Scientist: The target is an SCP domain-containing protein from Herbidospora: MIKHLVIATLAALAPALPASADPIPGHALSFHNEARAFHGTGPVEWDAALREDARWHARTCSFAPSDHDGRYGENLYVTTRQADDATVLRDAVVSWASEAAKFDVRNHRYAQDIGHYIQAIGAKTGRLGIAIADCPAGTIFGAPTKFVVARYQGAVNSAS

The starting minibinder is: MPRYSVIIRRERLPDDPDDPPIIAVQLNAVPPEMVEPVPGEGPPISYAEAKKLVKKALKEARK

Here is the predicted structure of the unmutated complex.
Amino acid sequence: MIKHLVIATLAALAPALPASADPIPGHALSFHNEARAFHGTGPVEWDAALREDARWHARTCSFAPSDHDGRYGENLYVTTRQADDATVLRDAVVSWASEAAKFDVRNHRYAQDIGHYIQAIGAKTGRLGIAIADCPAGTIFGAPTKFVVARYQGAVNSAS
Amino acid sequence: MPRYSVIIRRERLPDDPDDPPIIAVQLNAVPPEMVEPVPGEGPPISYAEAKKLVKKALKEARK
């Protein structure tokens, strides 16, 4: 057992991580946590398992609700805009957060027309996983699309 | 029994009037003890009904 220390050291790099390989987690956290800070809620943390589950759904290119077991919240976003993943991800988060104007008008009431905001910005949300798929023409719309799947969970529930 | 609640938003980005509409869908599928229905809002819907609402929204967005 000579070489046990080889792989684990890559995870201990300096806090200034290179962002060029897969920028999705960094962008997803940045866009969500910027919006959350503006609305006075604490930051969310990345969850790789939620991301993997979101990736499976996104790759089906089926714009439909997923998962029947109730273990997470979900925001979906699809666009025919010809833009890179970061731009589309920002558009999605801005669209979901834009429901805040309806939340302020409703004076702290949950309502069906602010559910995207409640999931992305709400205080009960603690964990985030998100994936984007490039979906061919004819799958969701006649044109090619980018399909964003965001999955959310609360902080670990310690109620017993 | 998981509960489903579908919120379907359809919006257009203002930067190009020829862009097709954008659909955003949220599904709340959480254990019943963690989510309470809001008085005055529609009842929670089944997974099958949620799929029908999404299909209707997509059909409308394709116009």

All structures and outcomes here come from computation, and none reflects a measured affinity.

What does P37→E, in a binder loop, do in the first trial?

Colleague: It is computed to be neutral, so the starting design remains the current lead. Proline has no consistent target contact, while glutamate rests against the target's K124, though without a salt bridge. Binder N28 also gains hydrogen bonds to target N75 and the backbones of E74 and G115, yet these additions bring no clear benefit.

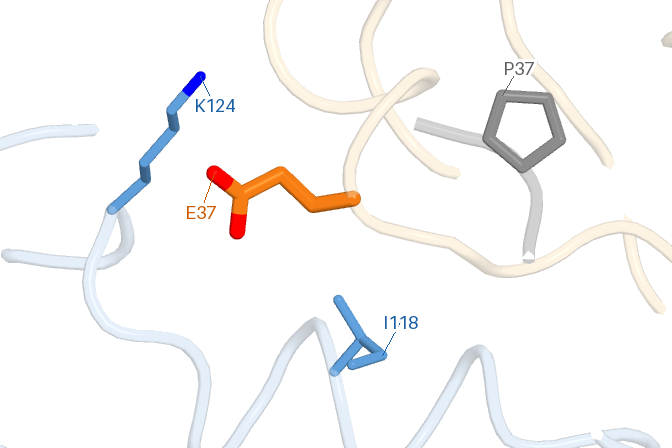
P37→E, with the old binder overlaid on the new pose, shows the old side chain in gray, the new in orange, and target I118 and K124 in blue. Each close-up shows one of several predicted models, with close polar atoms joined by dashes; the description keeps to bonds found in a majority of the models.

Scientist: What about M34→F, also in a binder loop?

Colleague: Predicted binding is about the same, and the mutation is not kept. Methionine grazes target K124, whereas phenylalanine lies against target Q153, and binder V35 picks up target I118. The aromatic ring appears to be tolerated here.

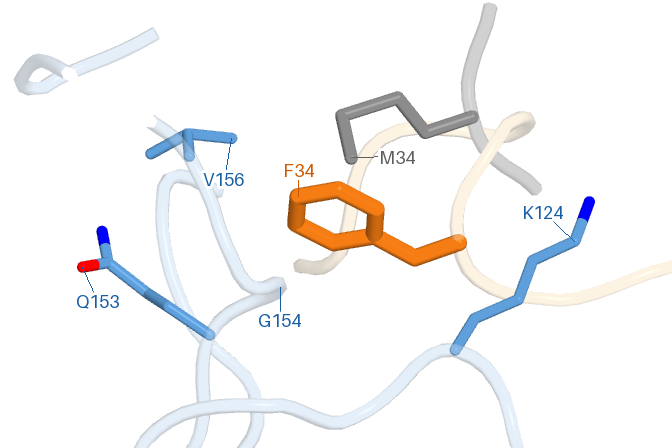
M34→F is shown near target K124 and Q153, with the old binder overlaid on the new pose.

Scientist: And E41→Y, further along the binder?

Colleague: That is also computed to be neutral, so glutamate stays. This loop residue touches target A111, and tyrosine extends the contact to I114 and I118, plausible partners for a ring. Binder Q26 gains contact with target W96 and a hydrogen bond to E99, while binder N28 bonds to the backbone of target E74. More contacts need not mean better predicted binding.

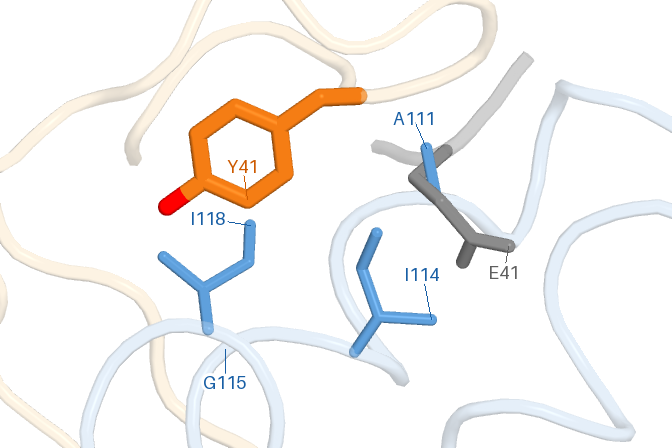
E41→Y is shown beside target A111, I114 and I118, with the old binder superposed on the new pose.

Scientist: How does A24→K fare in the binder's second strand?

Colleague: It makes little predicted difference and is dropped. Both alanine and lysine lean on target Y77, so the added length and charge find no new partner. Binder V25, M34 and V35 gain contacts, while binder P2 leaves target H68 and binder E11 loses its hydrogen bond to target S95.

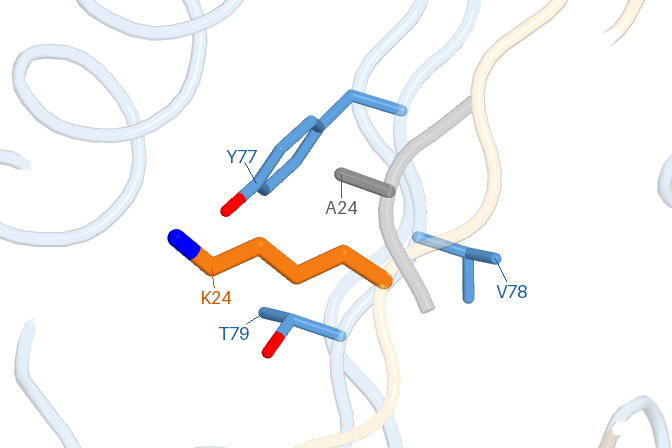
A24→K is shown by target Y77, V78 and T79, with the old binder overlaid on the new pose.

Scientist: What happens with I7→Y in the binder's first strand?

Colleague: The prediction is essentially unchanged, and so is the current lead. Isoleucine sits against target Q112, D113 and H116. Tyrosine touches Q112 and G115 and makes a backbone hydrogen bond with H116, which looks like an even exchange.

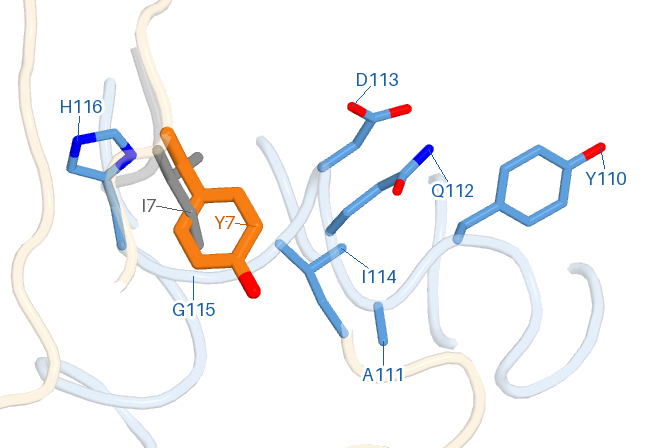
I7→Y is shown with target Q112, D113, G115 and H116.

Scientist: And N28→S in the binder's second strand?

Colleague: This is a better predicted binder and becomes the current lead. Asparagine has no steady partner, but serine nestles against target G115 and H116, with a backbone hydrogen bond to H116. Its shorter side chain may let the strand settle closer. Elsewhere, binder R9 no longer sits near the like charge of target K102, which could also help, although binder P2 and E11 lose their contacts with target H68 and S95, respectively.

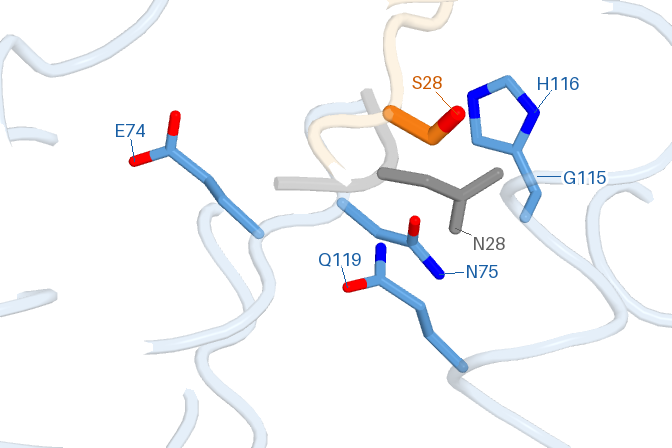
N28→S is shown near target N75, G115 and H116, with the old binder superposed on the new pose.

Scientist: With S28 in place, what comes of pairing I7→R and I22→L, one in each binder strand?

Colleague: The pair is computed to be unfavorable, and neither is kept. Binder I7 rests on target H116, whereas arginine only brushes E99, D113 and H116. Leucine preserves position 22's contact with target R81, and binder A29 loses a backbone hydrogen bond to target Q119. Trading hydrophobic contact for a charge without a firm partner may be the cost, but this trial cannot separate the two mutations.

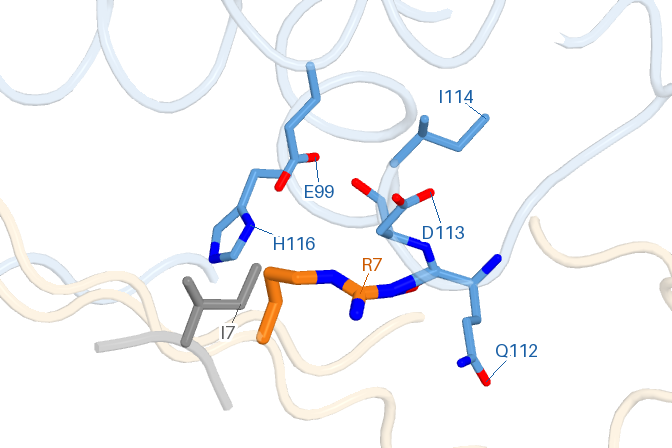
I7→R is shown near target E99, D113 and H116, with the old binder overlaid on the new pose.

Scientist: What about E41→P in the binder's loop together with K51→R in its helix?

Colleague: That gives a poorer predicted binder, so both are discarded. In the current lead, E41 skims target Y110, A111 and Q112, and binder K51 lies against target P65. The variant cannot be placed on the target with confidence, so its contacts offer no explanation, and neither mutation can be singled out.

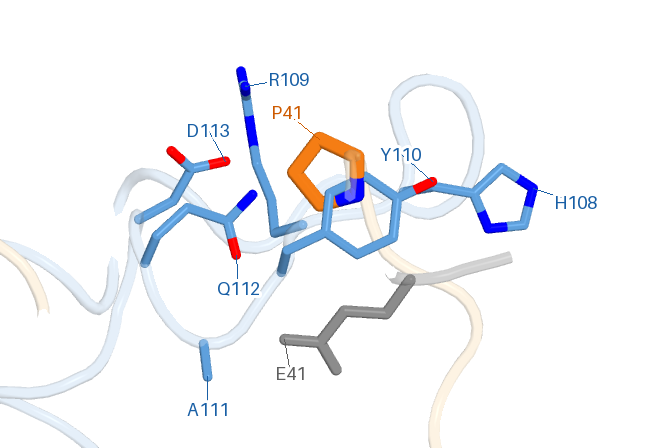
E41→P is shown near target Y110, A111 and Q112, with the variant overlaid on the earlier design's pose.

Scientist: How does the binder's helix take V54→I?

Colleague: It is computed to be unfavorable, and valine stays. Valine touches target F63. Isoleucine keeps that contact and reaches target P65, but binder K51 loses its own contact with P65. The extra carbon may crowd a patch that is already well filled.

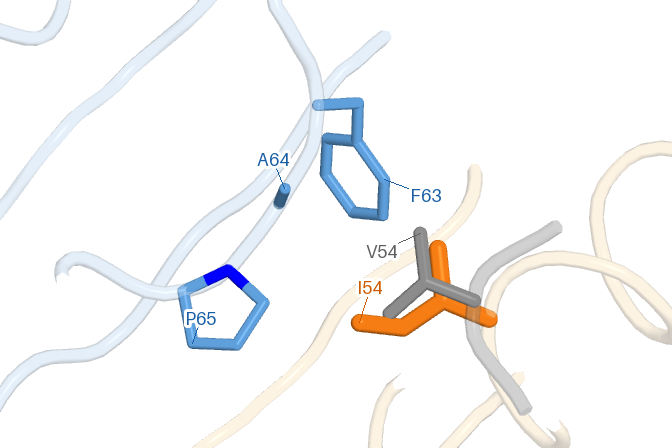
V54→I is shown beside target F63, A64 and P65.

Scientist: And I22→T in the binder's second strand?

Colleague: Predicted binding holds level, and the current lead stands. Threonine, branched like isoleucine, still lies against target R81, suggesting that this contact tolerates some polarity. Binder P2 loses target D69 and G70, and binder S5 loses its hydrogen bond to the backbone of target Q112, at no evident cost.

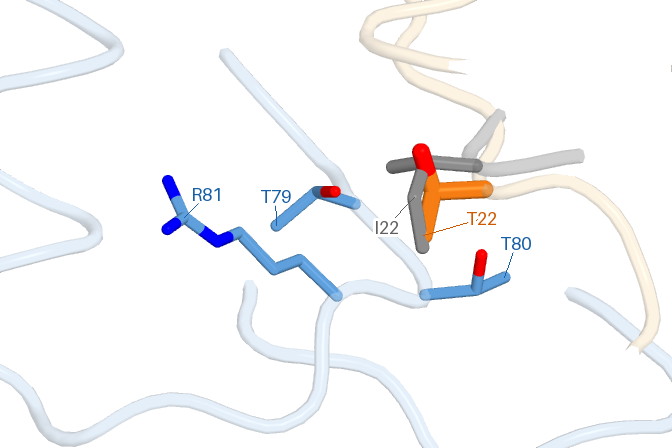
I22→T is shown with target T79, T80 and R81.

Scientist: What does R3→P do in the binder's first strand?

Colleague: The result is a poorer predicted binder, which is set aside. Arginine only grazes target A111, and proline has no lasting contact, so little is lost directly. However, binder R9 loses its hydrogen bond to target S95. Proline restricts the backbone and lacks an amide hydrogen, so it may disturb the strand.

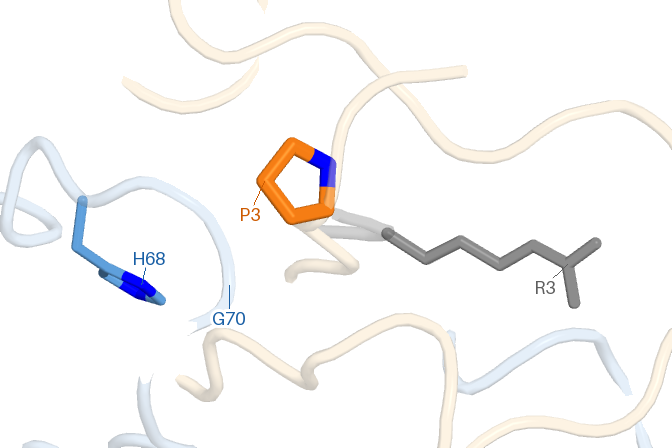
R3→P is shown with target H68 and G70, with the old binder superposed on the new pose.

Scientist: What about V25→W in the binder's second strand?

Colleague: This mutation is computed to be unfavorable and is not kept. Valine fits against target F63 and F141 while its backbone pairs with that of target V78. No reliable pose emerges with tryptophan. Its double ring is probably too bulky for a spot where both side chain and backbone must lie close to the target.

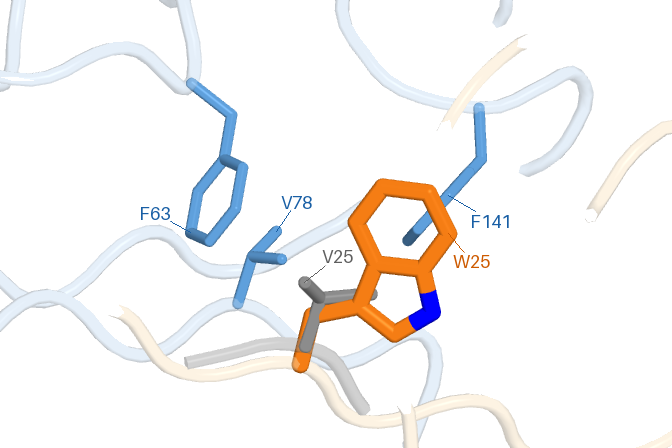
V25→W is shown among target F63, V78 and F141.

Scientist: Back at binder position 28, how does S28→G compare?

Colleague: Glycine makes a poorer predicted binder, so serine remains. The backbone hydrogen bond to target H116 survives, but the packing against G115 and H116 disappears, and binder P2 loses target D69. Taken with the asparagine result, this suggests that a small side chain suits the site better than a larger one or none. Glycine may also loosen the strand.

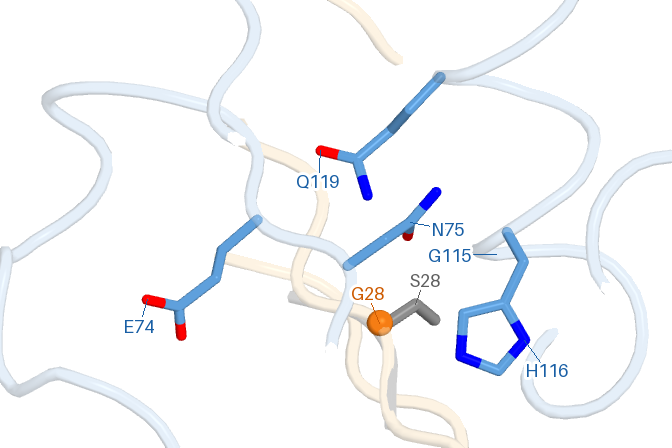
S28→G is shown near target G115, H116 and Q119.

Scientist: And A24→P in the same strand?

Colleague: It is computed to be strongly unfavorable and is rejected. Alanine rests on target Y77, while the proline variant has no dependable placement. The neighboring binder V25 pairs with the target's backbone, so a proline here plausibly distorts the strand where it needs to stay extended.

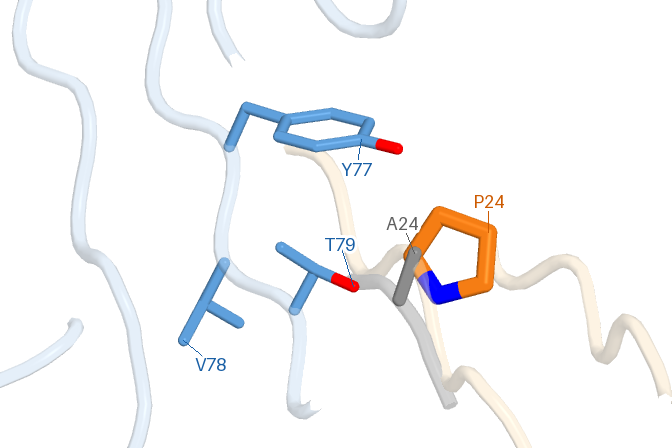
A24→P is shown alongside target Y77, V78 and T79.

Scientist: What happens when the binder's loops carry both P2→F and M34→F?

Colleague: Together they are computed to be favorable, and both enter the current lead. Binder position 2 moves from target D69 and G70 to H68, whose ring could suit phenylalanine. At binder position 34, methionine's glancing contacts give way to firmer packing against target Q119, Y152 and Q153. Binder V25 gains packing with target V78, though binder S5 and A29 lose hydrogen bonds and binder I7 leaves target H116. M34→F alone is neutral in the starting design, but that design lacks S28, so the credit cannot be assigned to either phenylalanine.

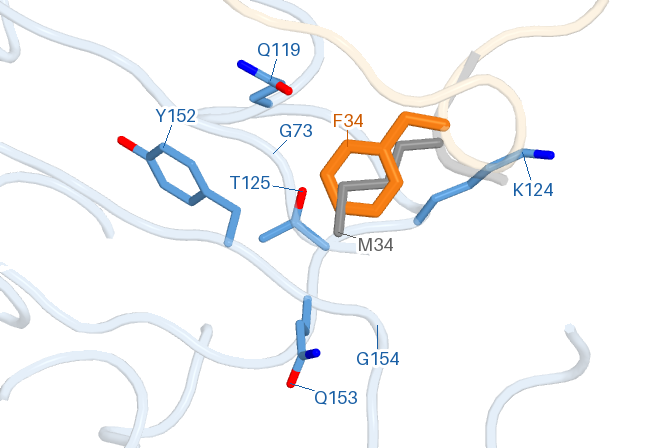
M34→F is shown near target Q119, Y152 and Q153.

Scientist: How does the binder's E41→Y fare on this background?

Colleague: Again it is computed to be neutral, and it is left out. Glutamate touches target Y110 and Q112 and hydrogen bonds to the backbone of A111, while tyrosine retains only Q112. Binder R3, S5 and R9 also lose contacts. The contacts do not explain why these losses carry no clear penalty.

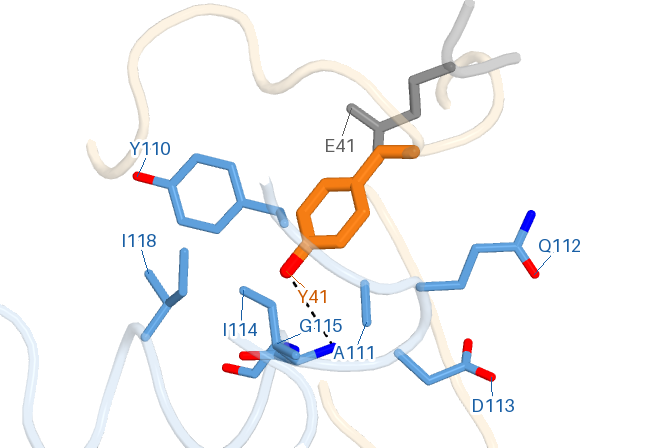
E41→Y is shown with target Y110, A111 and Q112.

Scientist: And A24→I in the binder's second strand?

Colleague: Isoleucine yields a better predicted binder and is carried forward. Target Y77 is still the partner, but a branched hydrophobic side chain may cover its ring better. Isoleucine also favors strand geometry more than alanine, lysine or proline does. Elsewhere, binder L13 reaches target R81, and binder Q26 exchanges packing against target W96 and H116 for a hydrogen bond to W96.

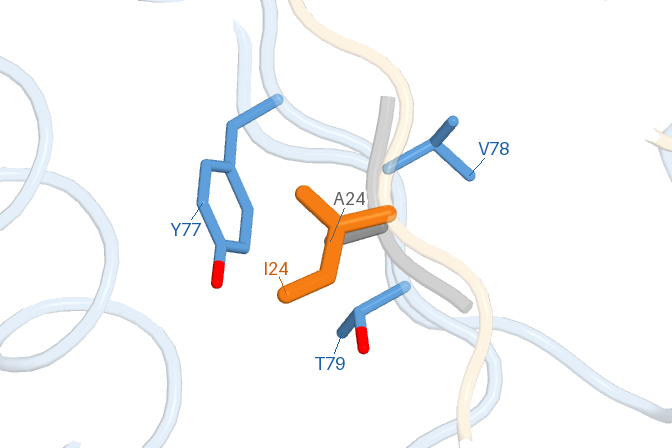
A24→I is shown beside target Y77, V78 and T79.

Scientist: Which design is best overall?

Colleague: The one carrying P2→F, A24→I, N28→S and M34→F. It is a far better predicted binder than the start, and its interface is modelled with confidence.

Its sequence is: MFRYSVIIRRERLPDDPDDPPIIIVQLSAVPPEFVEPVPGEGPPISYAEAKKLVKKALKEARK

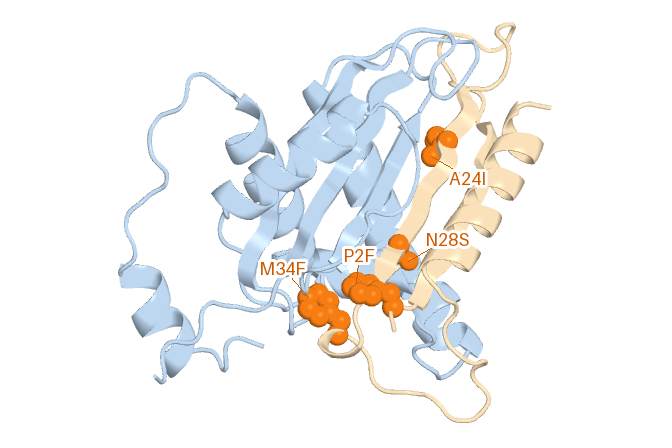
The whole final complex shows the target in pale blue, the binder in pale orange, and side chains that differ from the start as orange spheres.

Scientist: So what does this target want from a binder?

Colleague: The predictions favor an extended strand, with binder I23, V25, L27 and A29 pairing their backbones with target T80, V78, L76 and E74. Along it, they favor a branched hydrophobic residue at 24 against target Y77, a compact one at 25 against target F63 and F141, and a small serine at 28 beside target G115 and H116. Binder Q26 supplies hydrogen bonds to target S95 and W96.

Around that strand, phenylalanines at binder positions 2 and 34 are favored as a pair, meeting target H68 and the patch around Y152. The binder's helix covers target P65, F63 and F141 with its own Y47, K51, V54, L58, A61 and R62. Binder positions 22, 37 and 41 tolerate some change without gain.

The predictions argue against proline at strand positions 3 and 24, extra bulk at 25 or 54, and glycine at 28. They also disfavor I7→R with I22→L, and E41→P with K51→R, though only as pairs.